Researcher: The target is LarE, a bacterial ATP-dependent sacrificial sulfur transferase, and our sequence may cover just one domain of it. The binder is an 81-residue minibinder.

Target: MTAEQKLEALREMIRRLDRVVVAFSGGVDSTFLLKVAVEVLGPERVLAVTADSETYPSSELEEAKRLALQLNVPHQVIETSELAIPGYAENTANRCYFCKKSLFEHLLPIMEEKGYQNVVYGLIADDMSEHRPGTRAAREMGVRAPLQEAGLFKEEIRQLSRELGLPTWNKPSFACLSSRIAYGEQITPEKLTKAA

Starting binder: RRFRARYDRDGRPAYALNEIDGRLLLEFYDKNNNSIYWPLPARDEDEALEILEDIVDEYPELEEYEEDVADAIREYYRERR

Here is the predicted structure of the unmutated complex.
């Protein structure tokens, strides 16, 4: 399938989701997902939610706010603490799974309270390995991954983002600040500040 | 670029109507103290007031400030005519 055919499949999937909460980081994938969601559903059916946490740089939050405004999408910022998640600071191979599970645990109540039908997250076809923590967490919690379901790879998302005029099309992937700390080394506020 | 704001005793805006690159953005807090940023992509005053009405329906906690925000919207469009 061409990237354009995958985009049309993505639009059809999103159309059937009705009202959506979009997990929004301001990265390439989440911005592309947000753009397509608002294009298909209209701004009254889309809420972008960003979790502001110890591992999320303040510069990324400011960019996320700017992007949501440019896309005319209502944007909610919630404060979360990844360091408060049991087992997270131990920085094992399960760290990312705990992070994504906690994110979805915060988003699903928002969906229910505000009458949204789905939470969607920007997992992509590159993440379809059955052992990827984000894919596992999304499946367990009923979070939809339309980019992955449409079979979109990172390169295709960048191509389509450029064609849609998104400023994020060539933005480098960022990793959370915890990824800069070696596995097995405990994550602390001091180390996160130093890693920033 | 805050066109109009109402601040509480702690210096936090109870709401702020912002203009950023010609775009109106309503900033406020929900009942759980989450920050909400709601665009007003309106072509005129009447459309902006309709969007405000929808926001207040979704966030009843904003009702206390609704008339103040509406007045700010009317003033914003009056200055642009």
């Amino acid at each position: 399938m061409t990237a354009e055919q995958k985009l049309e499949a993505l639009r059809e999937m999103i159309r059937r989701l009705d009202r959506v909460v979009v997990a929004f980081s301001g990265g390439v994938d989440s911005t592309f997902l947000l753009k397509v969601a608002v294009e298909v559903l209209g701004p009254e059916r889309v809420l972008a939610v960003t979790a502001d946490s110890e591992t999320y740089p303040s510069s990324e939050l400011e960019e996320a706010k700017r992007l949501a405004l440019q896309l005319n999408v209502p944007h909610q910022v919630i404060e979360t603490s990844e360091l408060a998640i049991p087992g997270y600071a131990e920085n094992t191979a399960n760290r990312c799974y705990f992070c994504k599970k906690s994110l979805f645990e915060h988003l699903l109540p928002i969906m229910e309270e505000k009458g949204y039908q789905n939470v969607v997250y920007g997992l992509i076809a590159d993440d379809m390995s059955e052992h990827r923590p984000g894919t596992r967490a999304a499946r367990e919690m009923g979070v939809r991954a339309p980019l992955q379901e449409a079979g979109l790879f990172k390169e295709e998302i960048r191509q389509l983002s450029r064609e849609l005029g998104l400023p994020t099309w060539n933005k480098p992937s960022f990793a959370c600040l915890s990824s800069r700390i070696a596995y097995g080394e405990q994550i602390t506020p001091e180390k996160l500040t130093k890693a920033a | 670029r805050r066109f109009r704001a109402r601040y509480d005793r702690d210096g936090r805006p109870a709401y702020a109507l912002n203009e950023i690159d010609g775009r109106l953005l309503l900033e406020f807090y929900d009942k759980n103290n989450n920050s909400i940023y709601w665009p007003l992509p309106a072509r005129d005053e009447d459309e902006a007031l309709e969007i405000l009405e929808d926001i207040v329906d979704e966030y009843p906690e904003l009702e206390e400030y609704e008339e103040d925000v509406a007045d700010a919207i009317r003033e914003y469009y009056r200055e642009r005519r």

What is the site like?

Modeller: It is an exposed strand, His75 to Ile78, flanked by a loop carrying Asn72 to Pro74 and a helix carrying Lys65, Arg66, Leu69 and Gln70. The binder's fourth strand pairs with it through backbone hydrogen bonds, from Ser35 to target Val77 and from Tyr37 to target His75. Binder Ile20, Arg23, Leu25 and Pro39 gather around target Leu69, while target Glu113 and Lys114 offer a charged patch nearby. The structures and all effects on binding come from computation, not experiment.

Researcher: Each mutant is compared with its parent, the best binder up to that point. What does Leu24Ala + Asn34Pro do to the starting design?

Modeller: It is predicted to bind far worse. Position 24 only grazes target Leu69 either way. Asn34, on the pairing strand, rests against target Gln76 and Ile78, whereas proline merely brushes Val77. Contacts with target Asn72, Glu113 and Lys114 also disappear. Proline restricts the backbone and lacks an amide hydrogen, so it may distort the strand, though Leu24Ala could contribute.

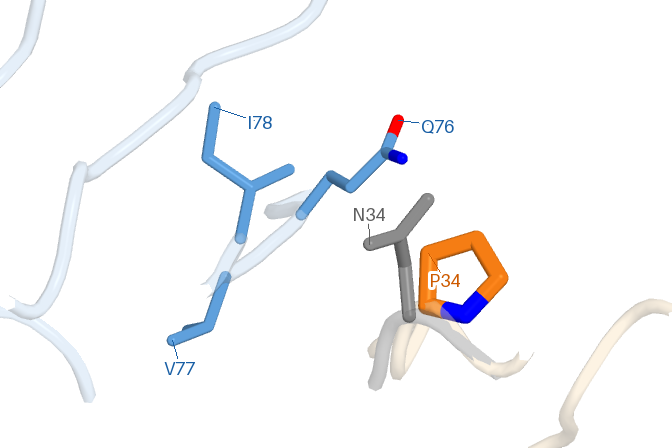
Binder Asn34Pro beside target Gln76, Val77 and Ile78, with the old side chain gray, the new one orange and target residues blue. Throughout, dashed lines are the polar contacts of just the one model drawn; the discussion ignores those that don't recur across predictions.

Researcher: What about Leu25Gln, on the third strand?

Modeller: The predicted effect is positive, and this becomes the parent. Glutamine lies against target Leu69 as leucine did. Binder Arg23 gains contact with target Gln70, while binder Pro39 loses its contact with Leu69. A polar tip may suit a partly exposed position, but the contacts give no clear explanation.

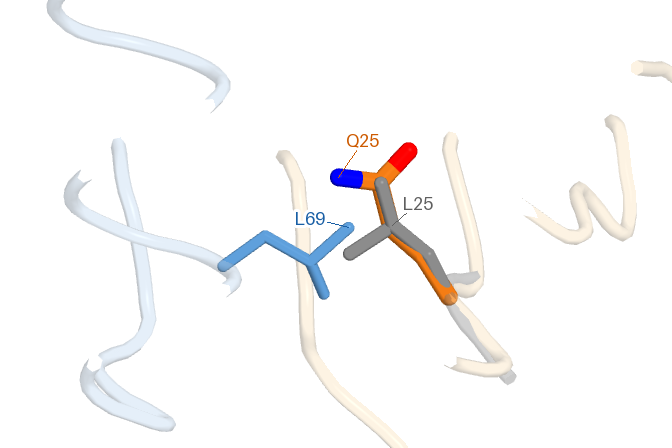
Binder Leu25Gln beside target Leu69.

Researcher: How does Tyr37Gln + Glu58Asp fare?

Modeller: It is predicted to weaken binding greatly. Gln37 keeps the backbone pairing and adds a hydrogen bond to target His75, but loses tyrosine's hydrogen bond to Lys65 and its packing against Val77. In the binder's first helix, Asp58 retains the backbone hydrogen bond to target Lys114 without glutamate's packing there. Losing the broad aromatic ring is a plausible cause, although neither mutation is isolated.

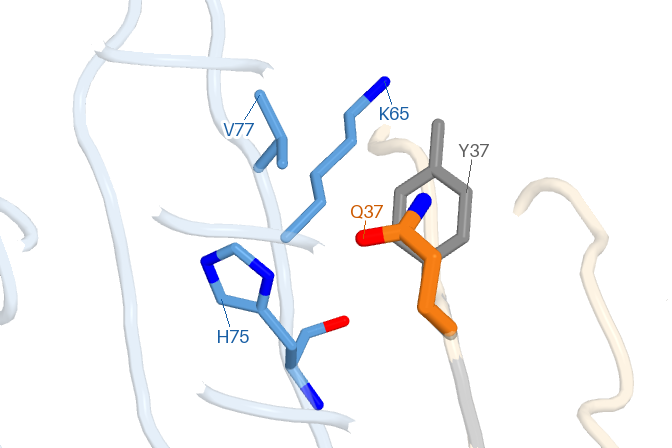
Binder Tyr37Gln with target Lys65, His75 and Val77.

Researcher: And Arg23Leu + Asn34Asp?

Modeller: That is a better predicted binder, so both mutations carry forward. Leu23 touches target Leu69 and Gln70, as arginine did. Asp34 stays against target Gln76 and Ile78 and adds a hydrogen bond to Gln76, and binder Pro39 regains Leu69. Leucine is a natural partner for another leucine, and a carboxylate readily accepts a hydrogen bond from an amide, so either mutation could help.

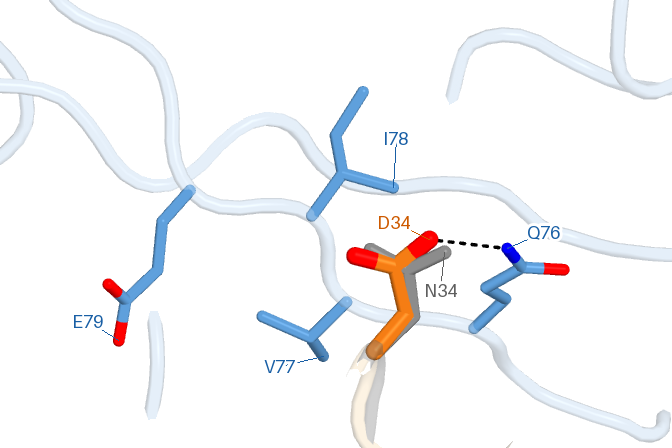
Binder Asn34Asp alongside target Gln76 to Glu79.

Researcher: What happens with Gln25Trp?

Modeller: It is predicted to be strongly deleterious. Tryptophan still meets target Leu69, and binder Tyr37 gains packing against target His75, but binder Ile20 loses its hold on Leu69. The bulky indole may crowd the side chains that share this leucine.

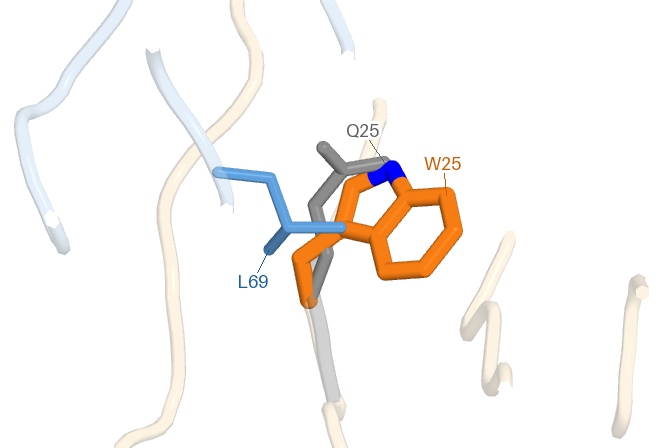
Binder Gln25Trp next to target Leu69.

Researcher: What does Pro41Asn + Glu58Asp do?

Modeller: The pair is predicted to be neutral, so the parent stays. In a binder loop, Asn41 replaces proline's packing against target Asn72 with a hydrogen bond. Position 58 keeps its backbone bond to target Lys114, and binder Asp21 gains a salt bridge with target Arg66. The new polar contacts may only repay the cost of shedding water and losing packing.

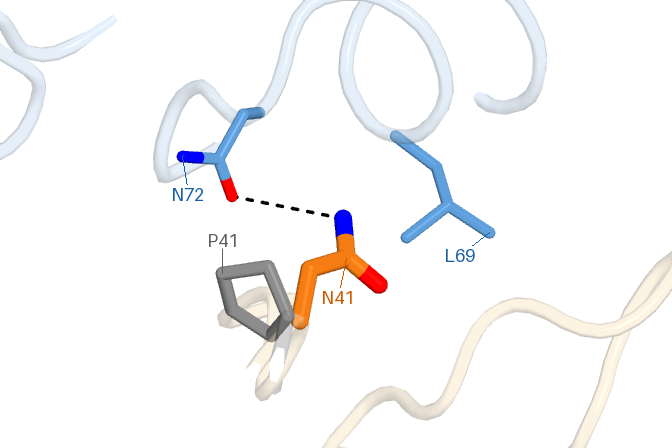
Binder Pro41Asn with target Leu69 and Asn72.

Researcher: And Arg9Glu + Pro41Ile?

Modeller: This mutant is predicted to bind better and becomes the parent. Ile41 leans on target Asn72, as proline did, while loop position 9 has no lasting target contact before or after. Isoleucine might fit more snugly, or the charge reversal might act indirectly. The contacts cannot tell us which.

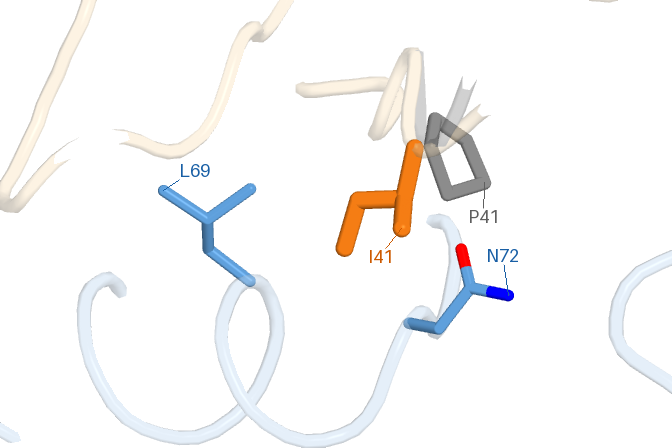
Binder Pro41Ile with target Leu69 and Asn72.

Researcher: How about Trp38Leu + Tyr59Phe?

Modeller: The predicted effect is negative. Leu38 still meets target Pro74, but binder Pro39 no longer does. Phe59 only skims target Lys114, where tyrosine packed, and binder Glu58 loses its backbone bond to that lysine. Aromatic rings stack well on proline, and tyrosine's hydroxyl suits polar surroundings, so either loss could matter.

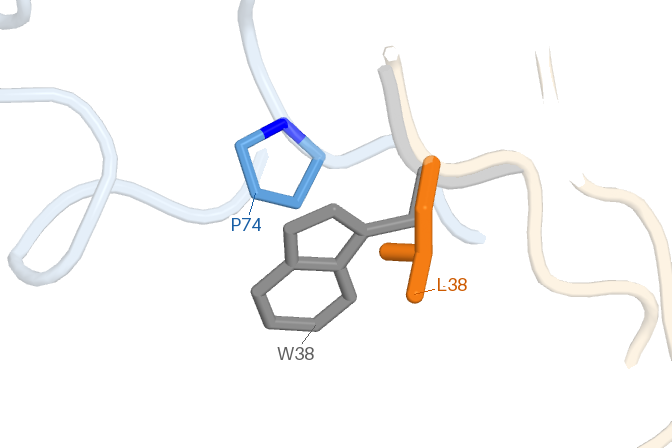
Binder Trp38Leu beside target Pro74.

Researcher: What comes of Tyr37Thr + Pro39His, both on the pairing strand?

Modeller: It is a far poorer predicted binder, with no reliable placement on the target. In the parent, Tyr37 spans target Lys65, His75 and Val77, and Pro39 nestles among Leu69, Asn72, Val73 and Pro74. Threonine may be too short for the first role and histidine too large for the second, but their contacts are uncertain.

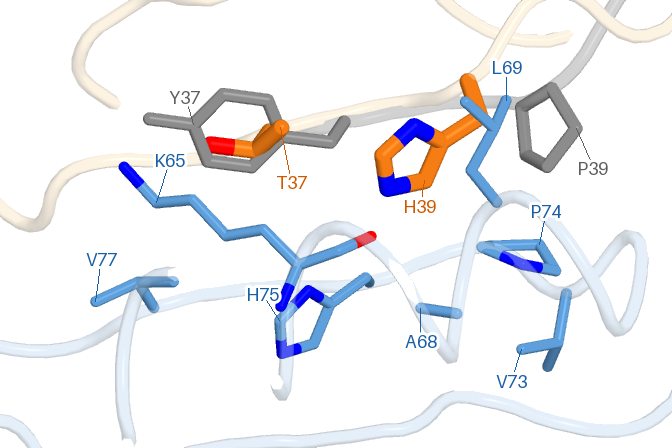
Binder Tyr37Thr + Pro39His with target Lys65, Leu69, Pro74, His75 and Val77.

Researcher: What about Leu23Arg + Glu79Arg?

Modeller: That is predicted to weaken binding. Arg23 reaches target Leu69 and Gln70 just as leucine does, and position 79, in the binder's second helix, makes no persistent target contact either way. This fits a preference for a nonpolar residue at 23, although the charge change at 79 may also count.

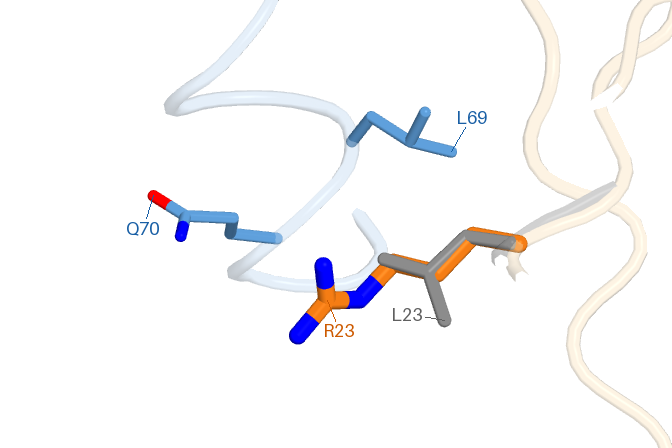
Binder Leu23Arg with target Leu69 and Gln70.

Researcher: And Tyr37His + Pro39Val?

Modeller: The predicted effect is strongly negative. The binding arrangement is too uncertain to assign new contacts. Histidine may lack tyrosine's reach toward target Lys65 and Val77, and valine, though near proline in size, lacks the ring that sits against the target loop. Their effects cannot be separated here.

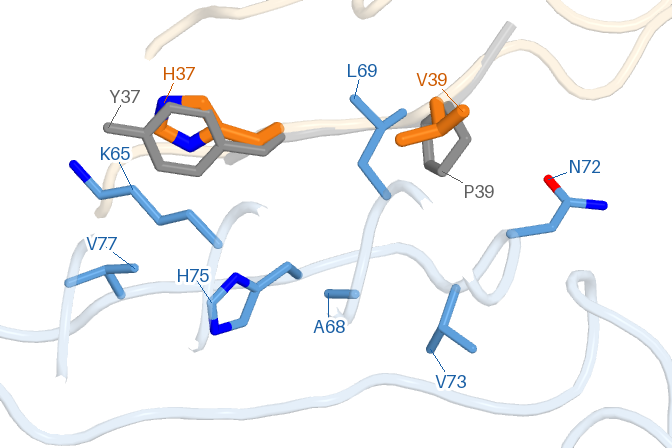
Binder Tyr37His + Pro39Val laid onto the parent's pose, with target Lys65, Leu69, Asn72, His75 and Val77.

Researcher: How does Asp34Tyr + Ile41Val compare?

Modeller: It is predicted to bind worse. Tyr34 still lies against target Gln76 and Ile78 but gives up aspartate's hydrogen bond to Gln76. Val41 keeps contact with target Asn72, using a side chain one carbon smaller. The missing bond, the smaller surface or both may be responsible.

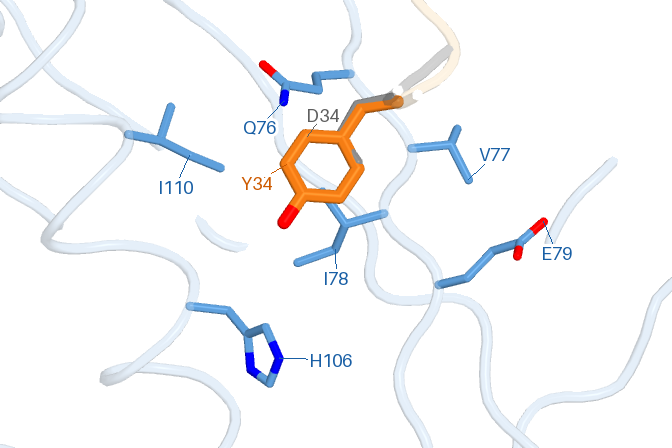
Binder Asp34Tyr with target Gln76 to Glu79, His106 and Ile110.

Researcher: What does Leu23Phe do by itself?

Modeller: It is predicted to be deleterious. Phenylalanine keeps target Leu69 but loses Gln70. Being hydrophobic seems insufficient here, perhaps because a flat ring follows the helix surface less well than a branched chain.

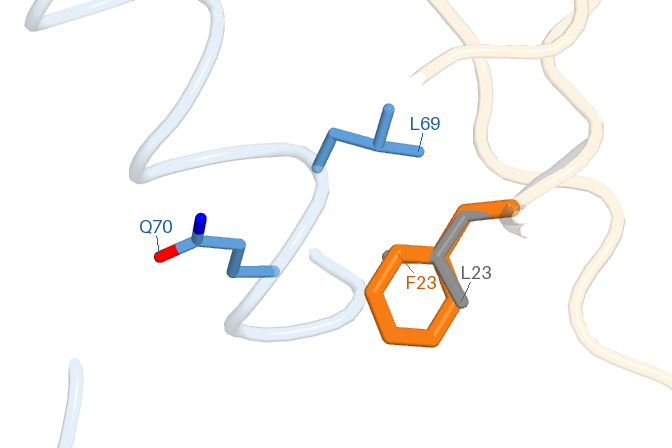
Binder Leu23Phe with target Leu69 and Gln70.

Researcher: And Pro39Ala?

Modeller: That single mutation is predicted to bind far worse. Proline touches target Leu69, Asn72, Val73 and Pro74, whereas the alanine mutant cannot be placed with confidence. This isolates position 39: its ring probably fills the niche between helix and loop while fixing the binder's backbone. Losing it might also suffice to explain both double mutants that replace Pro39.

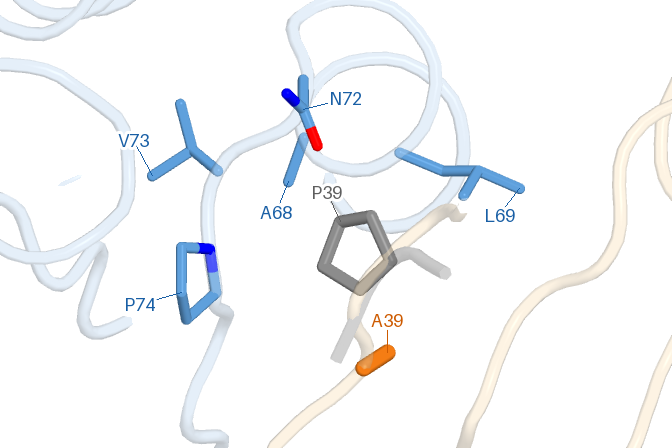
Binder Pro39Ala laid onto the parent's pose, with target Ala68, Leu69 and Asn72 to Pro74.

Researcher: What is the effect of Asp34Trp + Tyr59Asp?

Modeller: It gives a poorer predicted binder. Trp34 contacts target Ile78 and Glu79, abandoning Gln76, and Asp59 trades packing against target Lys114 for a salt bridge. Binder Asp30 gains a hydrogen bond to Gln76, and Tyr37 gains packing against target His75. However, binder Asn32 and Glu58 lose their hydrogen bonds to target Glu113 and Lys114, and Pro39 leaves target Pro74. The new interactions apparently do not cover these losses.

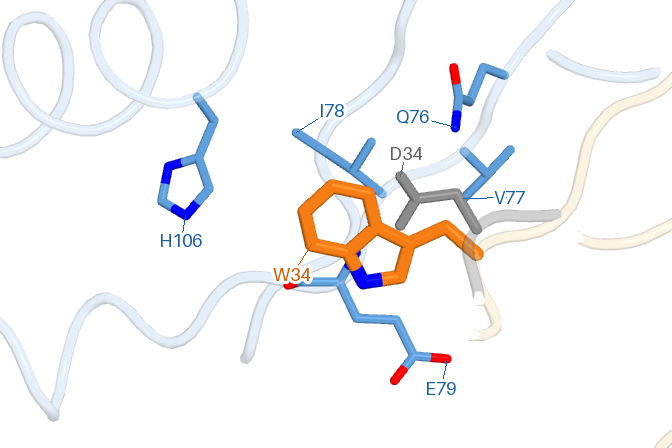
Binder Asp34Trp with target Gln76 to Glu79 and His106.

Researcher: What about Ile20Leu, on the second strand?

Modeller: Predicted binding is essentially unchanged, so Ile20 stays. Both isomers rest on target Leu69, suggesting that the exact branching matters little here.

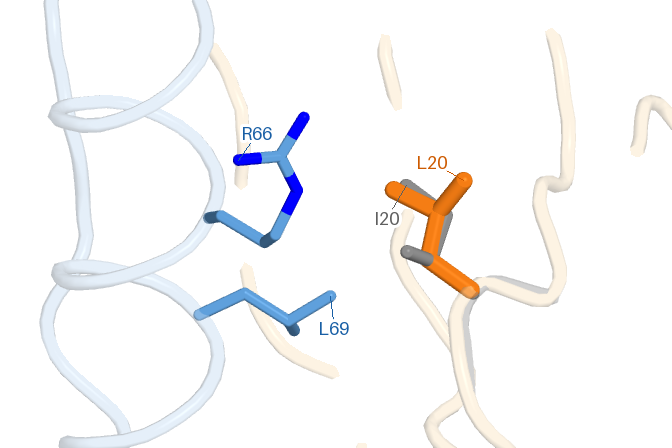
Binder Ile20Leu with target Arg66 and Leu69.

Researcher: How does Leu23Ala fare?

Modeller: It is predicted to weaken binding. Alanine still touches target Leu69 but loses Gln70, presumably because it is too short. Together with the phenylalanine and arginine mutants, this points to a medium-sized aliphatic side chain that spans both residues.

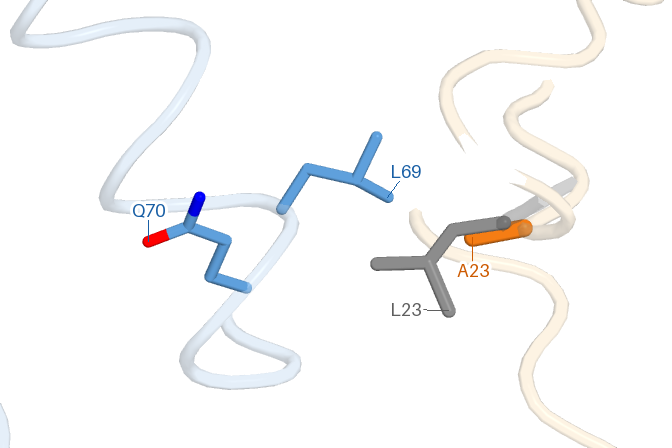
Binder Leu23Ala with target Leu69 and Gln70.

Researcher: And Gln25Met + Ile36Gly?

Modeller: The predicted effect is negative. Met25 keeps glutamine's contact with target Leu69. Ile36 packs against target Gln76, while glycine hardly reaches it or His75. Binder Asp30 picks up a hydrogen bond to Gln76 as Asp34 loses its own, and Tyr37 gains packing against His75. Binder Pro39 also loses target Pro74, and Glu58 its backbone bond to target Lys114. Glycine may loosen the pairing strand, though methionine could share the responsibility.

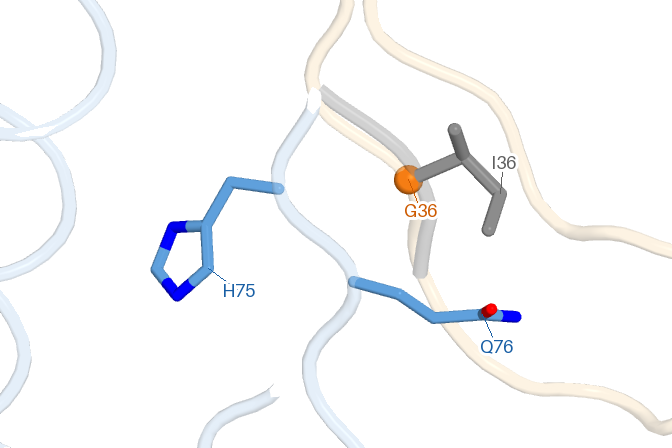
Binder Ile36Gly beside target His75 and Gln76.

Researcher: Which design is best overall?

Modeller: The one carrying Arg9Glu + Arg23Leu + Leu25Gln + Asn34Asp + Pro41Ile. It is predicted to bind far better than the start, with a confidently modelled interface.

Final binder: RRFRARYDEDGRPAYALNEIDGLLQLEFYDKNNDSIYWPLIARDEDEALEILEDIVDEYPELEEYEEDVADAIREYYRERR

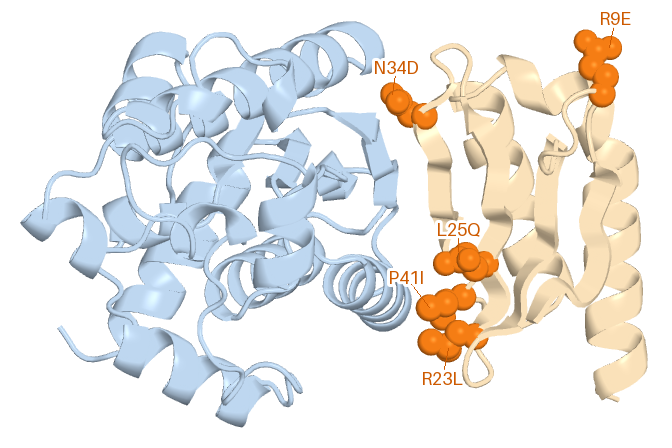
The final complex, with the target pale blue, the binder pale orange and side chains that differ from the start as orange spheres.

Researcher: So what does this target want from a binder?

Modeller: The predictions favor a strand paired with target His75 and Val77, with binder Pro39 seated between helix and loop. They also favor Tyr37 reaching target Lys65 and Val77, Trp38 against Pro74, and Ile36 and a small hydrogen-bond acceptor, Asp34, against Gln76, although that evidence comes from paired mutations.

Around target Leu69, they favor isoleucine or leucine at binder position 20, leucine at 23 and glutamine at 25. Less certainly, they favor Ile41 against target Asn72 and Tyr59 against target Lys114.

They argue against replacing Pro39, putting tryptophan at 25, or using alanine or phenylalanine at 23. The paired mutants also suggest avoiding proline or large aromatics at 34, glycine at 36 and smaller residues at 37, and not trading existing packing for an extra polar contact.